# Mutating a nanobody against a bacterial acylphosphatase

Target, bacterial acylphosphatase: MTKTVRVRVTGKVQGVGFRAWTAKEAKARRLSGWVRNRRDGTVEAILSGDGPMVDAMLDLLRHGPSGRGVDDVEAQEWTGAVPDGFLVTETA

Starting nanobody, numbered sequentially along the chain: QVQLQESGGGLVQAGGSLRLSCAASGNISGINFRGWYRQAPGKEREFVAAISRRGSTNYADSVKGRFTISRDNAKNTVYLQMNSLKPEDTAVYYCASGFETYWGQGTQVTVSS

Every structure and binding outcome here comes from computational prediction, not from measurement.

## Candidate 1

The mutations p.Arg54Asn + p.Asn58Phe change the edge of CDR2, where Arg54 grazes the target's Asp71 and Asp72, and Asn58 its Asp40 and Gly41. Predicted affinity worsens sharply, and the starting design remains the reference.

No reliable pose emerges. Removing a positive charge near the aspartates may hurt, but such light contacts hardly explain so large a loss.

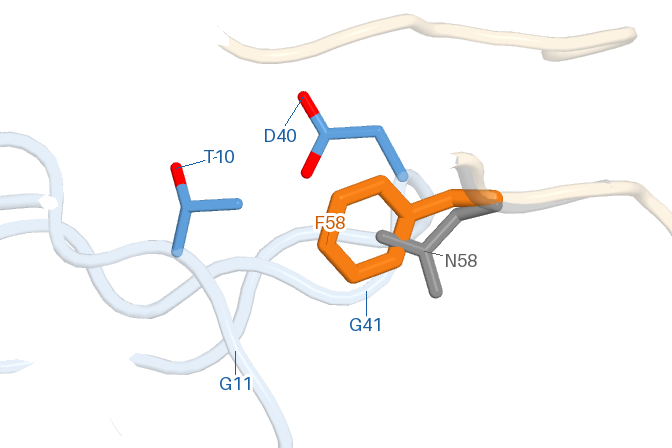
The p.Asn58Phe mutation laid onto the reference pose near target Thr10, Gly11, Asp40 and Gly41, with the old side chain gray, the new one orange and target residues blue. Each close-up shows one of several predicted models, with close polar atoms joined by dashes; the text follows the consensus of the predictions, so the two can differ.

## Candidate 2

In p.Ser52Tyr + p.Gly98Phe + p.Phe99Leu, Ser52 starts against the target's Thr10. In CDR3, Gly98 has no steady partner, while Phe99 lies across target Arg6, Val7, Arg8, Glu74 and Gln76. Introduced into the reference, the set produces a large predicted loss in binding and is dropped.

The variant cannot be placed confidently. The added rings could crowd the interface, or branched leucine could fit poorly against the target's strands.

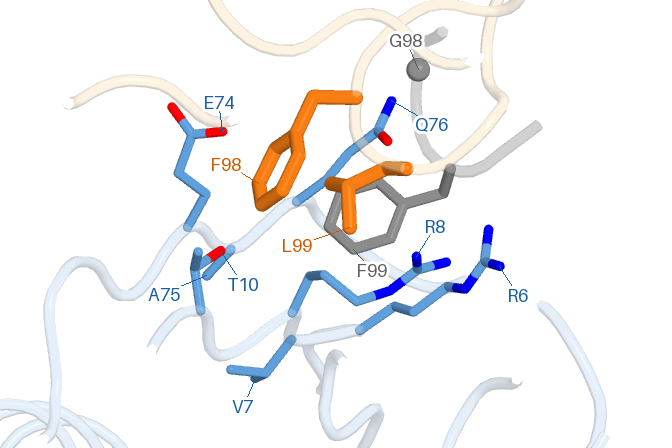
The p.Phe99Leu and p.Gly98Phe mutations near target Arg6, Val7, Arg8, Glu74 and Gln76.

## Candidate 3

Next is p.Asn32Asp + p.Phe33Ile + p.Phe99Gly. In CDR1, Asn32 rests on target Glu74 and Phe33 on target Arg8, Asp40 and Thr42; Phe99 covers the neighboring strands. Modelled binding after these changes is greatly reduced, so the reference stands.

There is no dependable pose. Plausibly, too much packing surface is removed, and the new aspartate repels the target's Glu74.

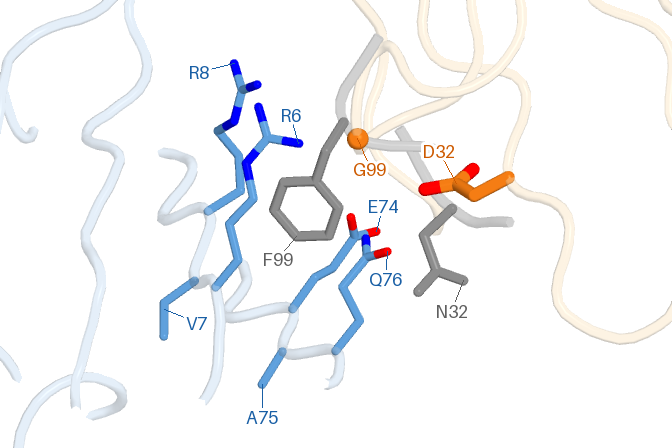
The p.Phe99Gly and p.Asn32Asp mutations near target Arg6, Arg8, Glu74 and Gln76.

## Candidate 4

With p.Ser52Asn + p.Arg54Lys, we change the serine against target Thr10 and the arginine brushing target Asp71 and Asp72. As a result, predicted affinity is gained, and this becomes the reference.

Asn52 keeps the packing and adds a hydrogen bond to Thr10, which its longer amide side chain probably reaches more easily. Lys54 hydrogen-bonds to the Asp71 backbone and lies against Asp72. Elsewhere, binder Phe33 loses its contacts, while binder Arg34 forms a salt bridge with target Asp40. Either mutation could be responsible for the gain.

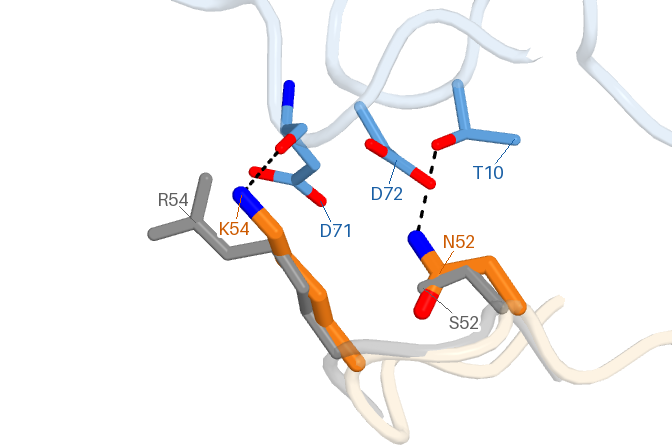
The p.Ser52Asn and p.Arg54Lys mutations with target Thr10, Asp71 and Asp72.

## Candidate 5

Here we have p.Asn32Leu + p.Arg34Tyr + p.Glu100Asp. Asn32 only skims target Glu74. Arg34 pairs with target Asp40 and Glu74 while pressing against the like-charged Arg8, and Glu100 in CDR3 forms salt bridges with target Arg8 and Arg38. The variant is predicted to bind less strongly and is set aside.

Leu32 packs against Asp72 and Glu74, and Asp100 preserves the bridges, but Tyr34 finds no stable partner. Losing Arg34's charge pairs is a likely cost.

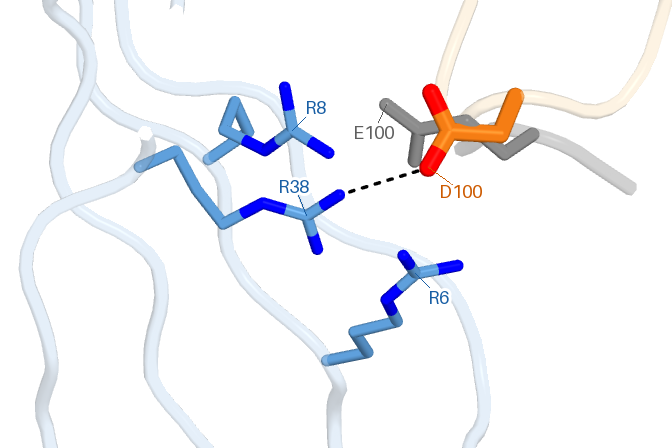
The p.Glu100Asp mutation with target Arg6, Arg8 and Arg38.

## Candidate 6

The set p.Arg34Gly + p.Lys54Tyr + p.Ser56Thr alters Arg34, which bridges target Asp40 and Glu74, along with Lys54 and Ser56, both hydrogen-bonded to target Asp71. If it is applied, binding is expected to go down steeply, so we keep the reference.

No convincing complex forms. Stripping positive charge from residues facing acidic groups is a reasonable suspect.

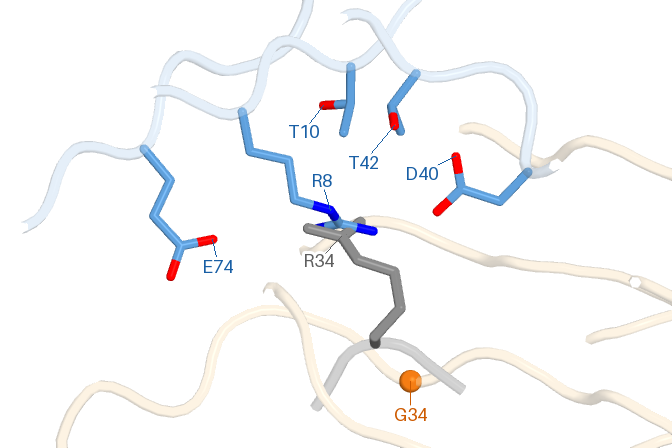
The p.Arg34Gly mutation near target Arg8, Asp40 and Glu74.

## Candidate 7

Now consider p.Asn58Phe + p.Phe99Met. Asn58 hydrogen-bonds to the backbone of target Asp40. Phe99 spans target Arg6 to Arg8 and Glu74 to Gln76, with its own backbone hydrogen-bonded to Arg6. Computed affinity worsens greatly, and the pair is not retained.

Without a trustworthy pose, the cause is unclear. The result speaks only to this pair in this background.

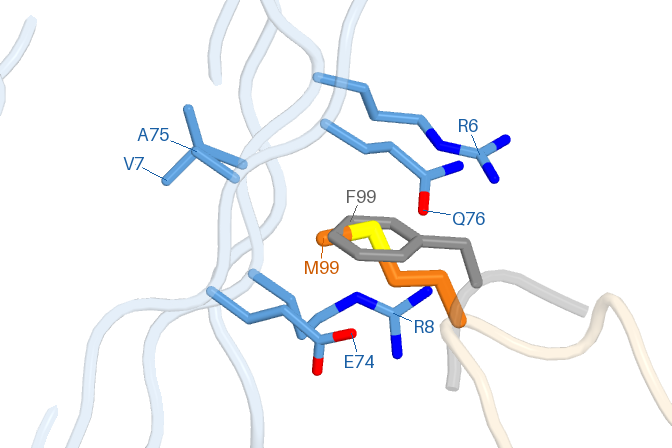
The p.Phe99Met mutation near target Arg6, Val7, Arg8, Glu74, Ala75 and Gln76.

## Candidate 8

The mutations p.Arg34His + p.Lys54Arg + p.Glu100Gly act on charged residues: Arg34 pairs with target Asp40 and Glu74, Lys54 meets target Asp71 and Asp72, and Glu100 pairs with target Arg8 and Arg38. Together they produce a large loss in predicted binding, leaving the reference unchanged.

The pose is unresolved. Histidine is mostly neutral and glycine has no side chain, so salt bridges from both CDR1 and CDR3 presumably disappear.

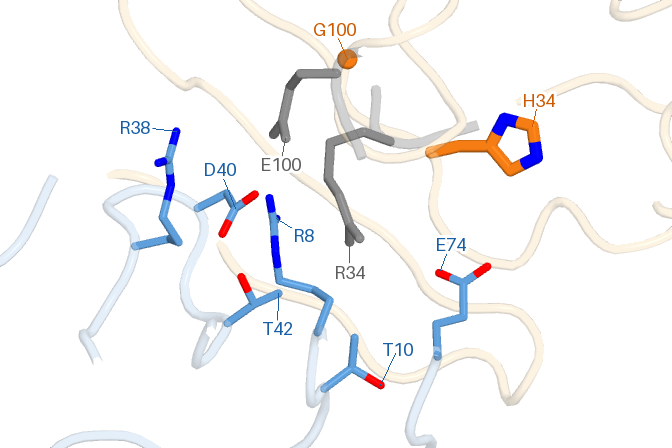
The p.Arg34His and p.Glu100Gly mutations near target Arg8, Arg38, Asp40 and Glu74.

## Candidate 9

Both parts of p.Asn32Leu + p.Arg34His lie in CDR1, where Asn32 lightly touches target Glu74 and Arg34 bridges it and target Asp40. Predicted binding is reduced, and neither is kept.

Leu32 rests on Glu74, but His34 makes no lasting contact. Binder Phe33 settles onto target Arg8, Thr10 and Thr42, while binder Phe99 loses its backbone hydrogen bond. As in candidate 5, new packing seems not to repay the lost polar contacts, though the shared leucine could also contribute.

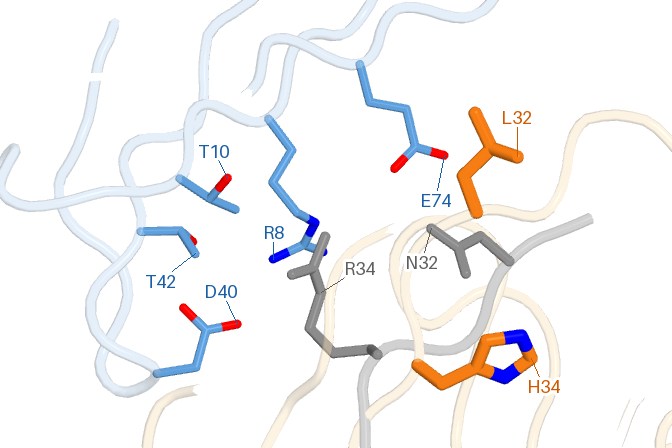
The p.Arg34His and p.Asn32Leu mutations with target Arg8, Asp40 and Glu74.

## Candidate 10

In p.Lys54Arg + p.Ser56Ala + p.Phe99Tyr, the first two positions hydrogen-bond to target Asp71, and the third covers the strands around target Val7 and Ala75. Much of the predicted affinity is lost as a result, and the reference stays.

No pose is reliable enough to inspect. Alanine cannot replace serine's hydrogen bond, and tyrosine's hydroxyl may be awkward to accommodate.

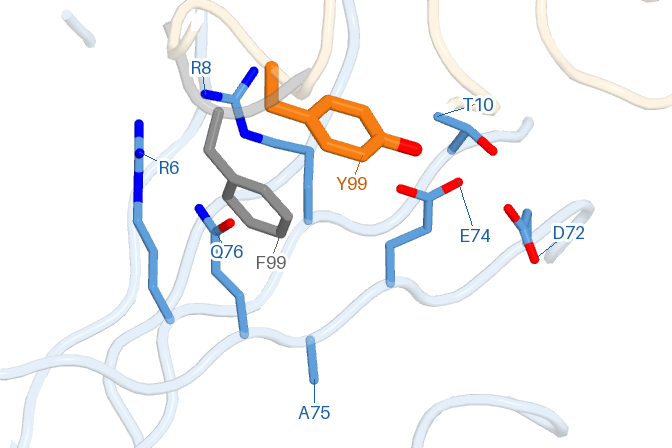
The p.Phe99Tyr mutation near target Arg6, Arg8, Glu74, Ala75 and Gln76.

## Candidate 11

The combination p.Asn52Phe + p.Arg53Ile + p.Ser56His reworks CDR2. Asn52 hydrogen-bonds to target Thr10 and Ser56 to target Asp71, while Arg53 pairs with target Asp72 and hydrogen-bonds to the backbone of target Val73. This variant is expected to bind less strongly and is discarded.

Phe52 packs against target Thr10 and Thr42, His56 leans on Asp71, and Ile53 hardly reaches the target. Trading hydrogen bonds and a salt bridge for packing appears to suit this polar surface poorly.

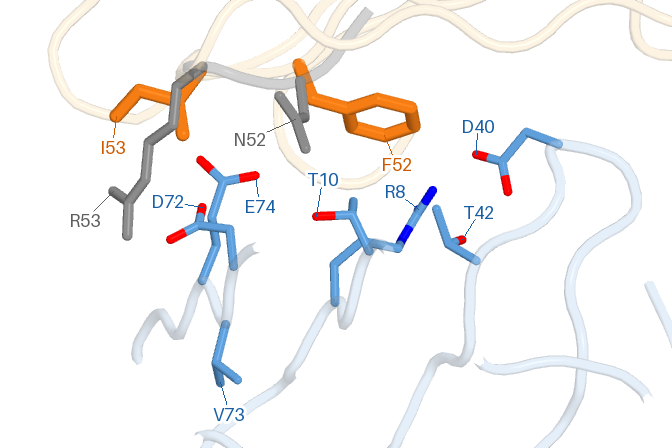
The p.Asn52Phe and p.Arg53Ile mutations with target Thr10, Thr42, Asp72 and Val73.

## Candidate 12

With p.Lys54Arg + p.Ser56Arg + p.Phe99Met, we again change the hydrogen-bond partners of target Asp71 and the ring spanning target Arg6 to Arg8 and Glu74 to Gln76. If these are applied, modelled binding goes up, giving a new reference.

Both arginines form salt bridges with Asp71, and Arg56 also reaches target Gly11. Flexible Met99 reproduces the phenylalanine's contacts. Binder Asn32 gains a hydrogen bond to target Asp72, while binder Arg34 lets go of target Arg8 and Asp40. Since p.Lys54Arg and p.Phe99Met each appeared in losing sets, Arg56 is an attractive explanation, but it is not tested alone.

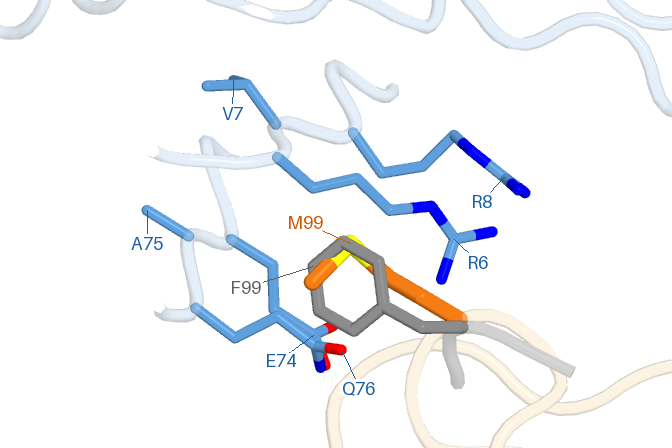
The p.Phe99Met mutation with target Arg6, Val7, Arg8, Glu74, Ala75 and Gln76.

## Candidate 13

Next comes p.Arg53His + p.Arg54Lys + p.Thr101Ser. Arg53 and Arg54 pair with target Asp72 and Asp71 respectively, and Thr101 in CDR3 brushes target Arg6 and Gln76. Predicted affinity is roughly maintained, and the reference is not replaced.

His53 packs against both aspartates, Lys54 against Asp71, and Ser101 just grazes Gln76. The salt bridges from 53 and 54 thus seem dispensable here, perhaps because binder Arg56 still supplies positive charge.

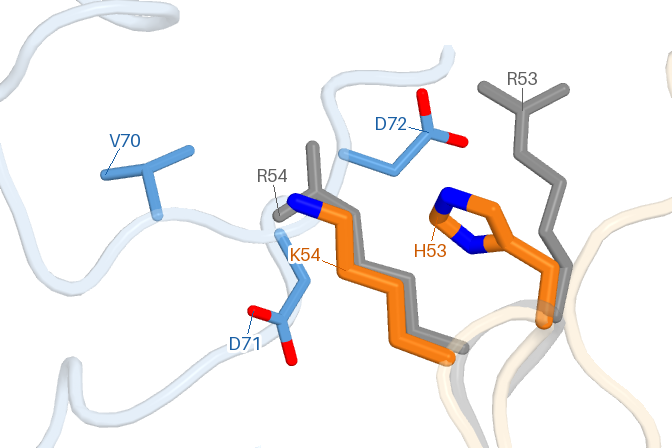
The p.Arg54Lys and p.Arg53His mutations with target Val70, Asp71 and Asp72.

## Candidate 14

In p.Gly30Asn + p.Met99Trp + p.Glu100Gln, Gly30 of CDR1 starts at the fringe of target Glu74, Met99 lies across the strands, and Glu100 pairs with target Arg6 and Arg8. Introduced into the reference, these produce a large computed loss in binding and are rejected.

Asn30 stays peripheral. Trp99 hydrogen-bonds to Glu74 but loses the backbone bond to Arg6 and the contact with target Ala75. Gln100 offers only a hydrogen bond to Arg8. Neutralizing this acid probably hurts, and tryptophan's bulk may add to the cost.

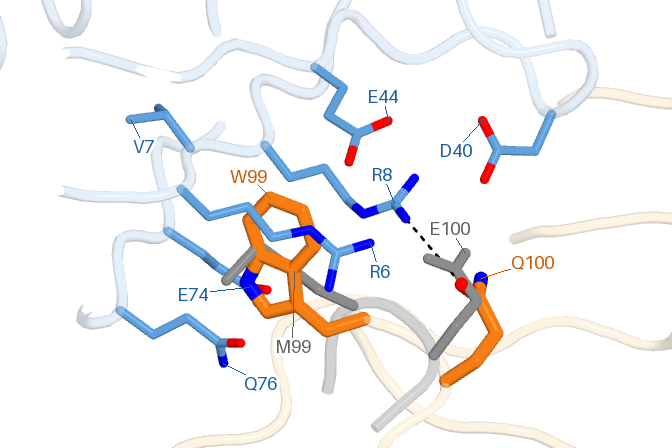
The p.Met99Trp and p.Glu100Gln mutations with target Arg6, Arg8, Glu74 and Gln76.

## Candidate 15

The pair p.Asn32Lys + p.Asn58Phe replaces Asn32, now hydrogen-bonded to target Asp72, and Asn58, which rests on target Asp40. Predicted binding is improved, and both are carried into the reference.

Lys32 forms a salt bridge with Asp72 and a backbone hydrogen bond to target Glu74, a sensible match for this acidic strand. Phe58 covers target Asp40 and Gly41, where glycine leaves room for a ring. Its presence in losing candidates 1 and 7 suggests that its effect depends on the surrounding residues.

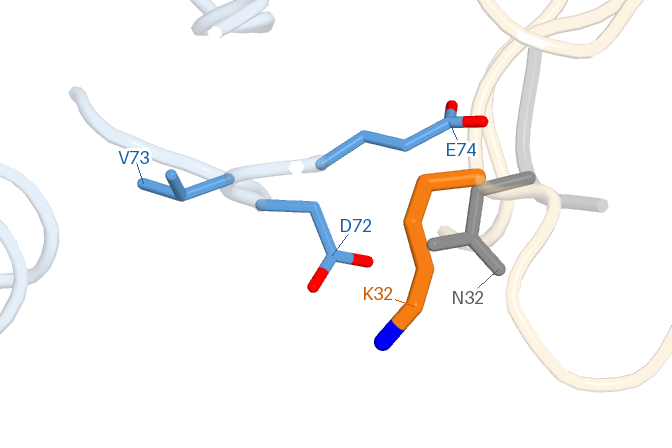
The p.Asn32Lys mutation with target Asp72, Val73 and Glu74.

## Candidate 16

In p.Gly30Glu + p.Ile31Leu + p.Glu100Asp, the CDR1 residues barely reach target Glu74. Glu100 bridges target Arg6, Arg8 and Arg38 but sits close to the like-charged target Asp40. As a result of the changes, predicted affinity is gained, and the reference advances.

Glu30 remains marginal and Leu31 has no steady contact. Asp100 keeps Arg6 and Arg8, giving up Arg38 but escaping Asp40, to which the binder's framework Tyr37 now hydrogen-bonds. The shorter acid may relieve repulsion, although it also featured in losing candidate 5, and the CDR1 changes could act indirectly.

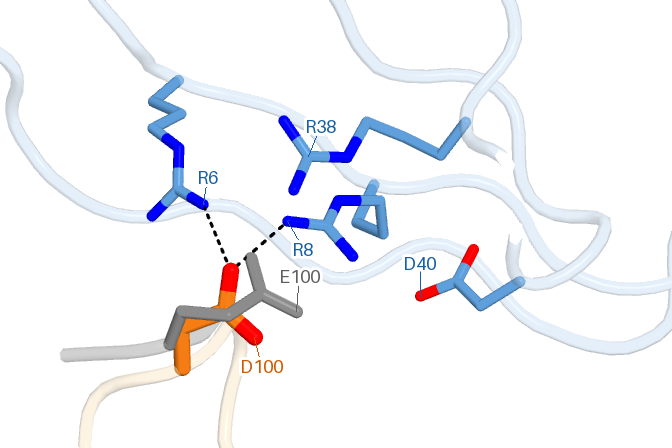
The p.Glu100Asp mutation with target Arg6, Arg8, Arg38 and Asp40.

## Candidate 17

The set p.Arg53Asn + p.Gly98Asn + p.Asp100Gly alters Arg53, paired with target Asp72; Gly98, skimming target Glu74 and Gln76; and Asp100, paired with target Arg6 and Arg8. The variant is predicted to bind far less strongly, so the reference holds.

The pose shifts. Asn53 merely packs against Asp72, Asn98 stays marginal, and Gly100 loses contact. Because candidate 13 tolerated losing Arg53, the missing acid is the likelier cause.

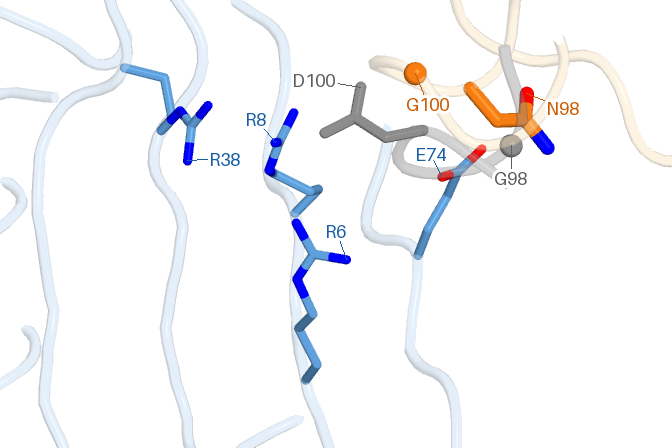
The p.Asp100Gly and p.Gly98Asn mutations with target Arg6, Arg8, Arg38 and Glu74.

## What the target wants

The best design is candidate 16, which has a confidently modelled interface and far stronger predicted binding than the start: QVQLQESGGGLVQAGGSLRLSCAASGNISELKFRGWYRQAPGKEREFVAAINRRGRTFYADSVKGRFTISRDNAKNTVYLQMNSLKPEDTAVYYCASGMDTYWGQGTQVTVSS

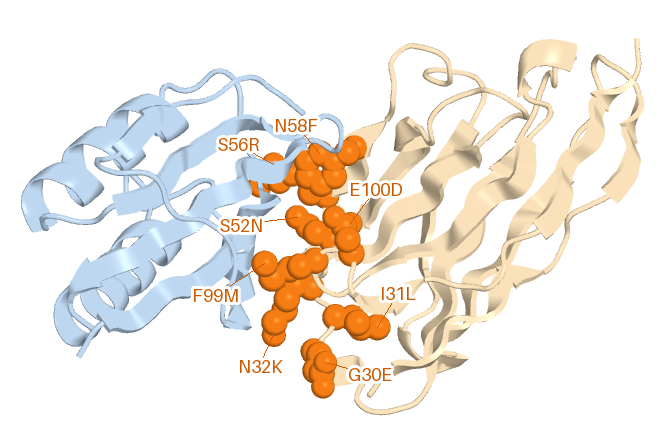
The final complex, with the target pale blue, the binder pale orange and side chains differing from the start as orange spheres.

The predictions favor matching charges on either side of a packed center. The target's Arg6 and Arg8 want an acid at binder position 100, with aspartate staying clear of target Asp40. The acidic stretch of target Asp71, Asp72 and Glu74 suits the binder's Lys32, Arg53, Arg54 and Arg56, although 53 and 54 tolerate histidine and lysine together.

Between these regions, binder position 99 favors methionine or phenylalanine lying across the strands, and Asn52 supplies an amide for target Thr10 and Asp71. The binder's Phe33, Phe47 and Phe58 pack around the target's stretch from Arg39 to Thr42, with Tyr37 hydrogen-bonding to Asp40.

The predictions argue against neutralizing position 100, exchanging CDR2's polar contacts for hydrophobic ones, or replacing Arg34 while it holds salt bridges. Leucine, glycine, tyrosine and tryptophan at 99 appear only in heavily losing candidates. Since every candidate combines mutations, these preferences are inferences that may change with the background.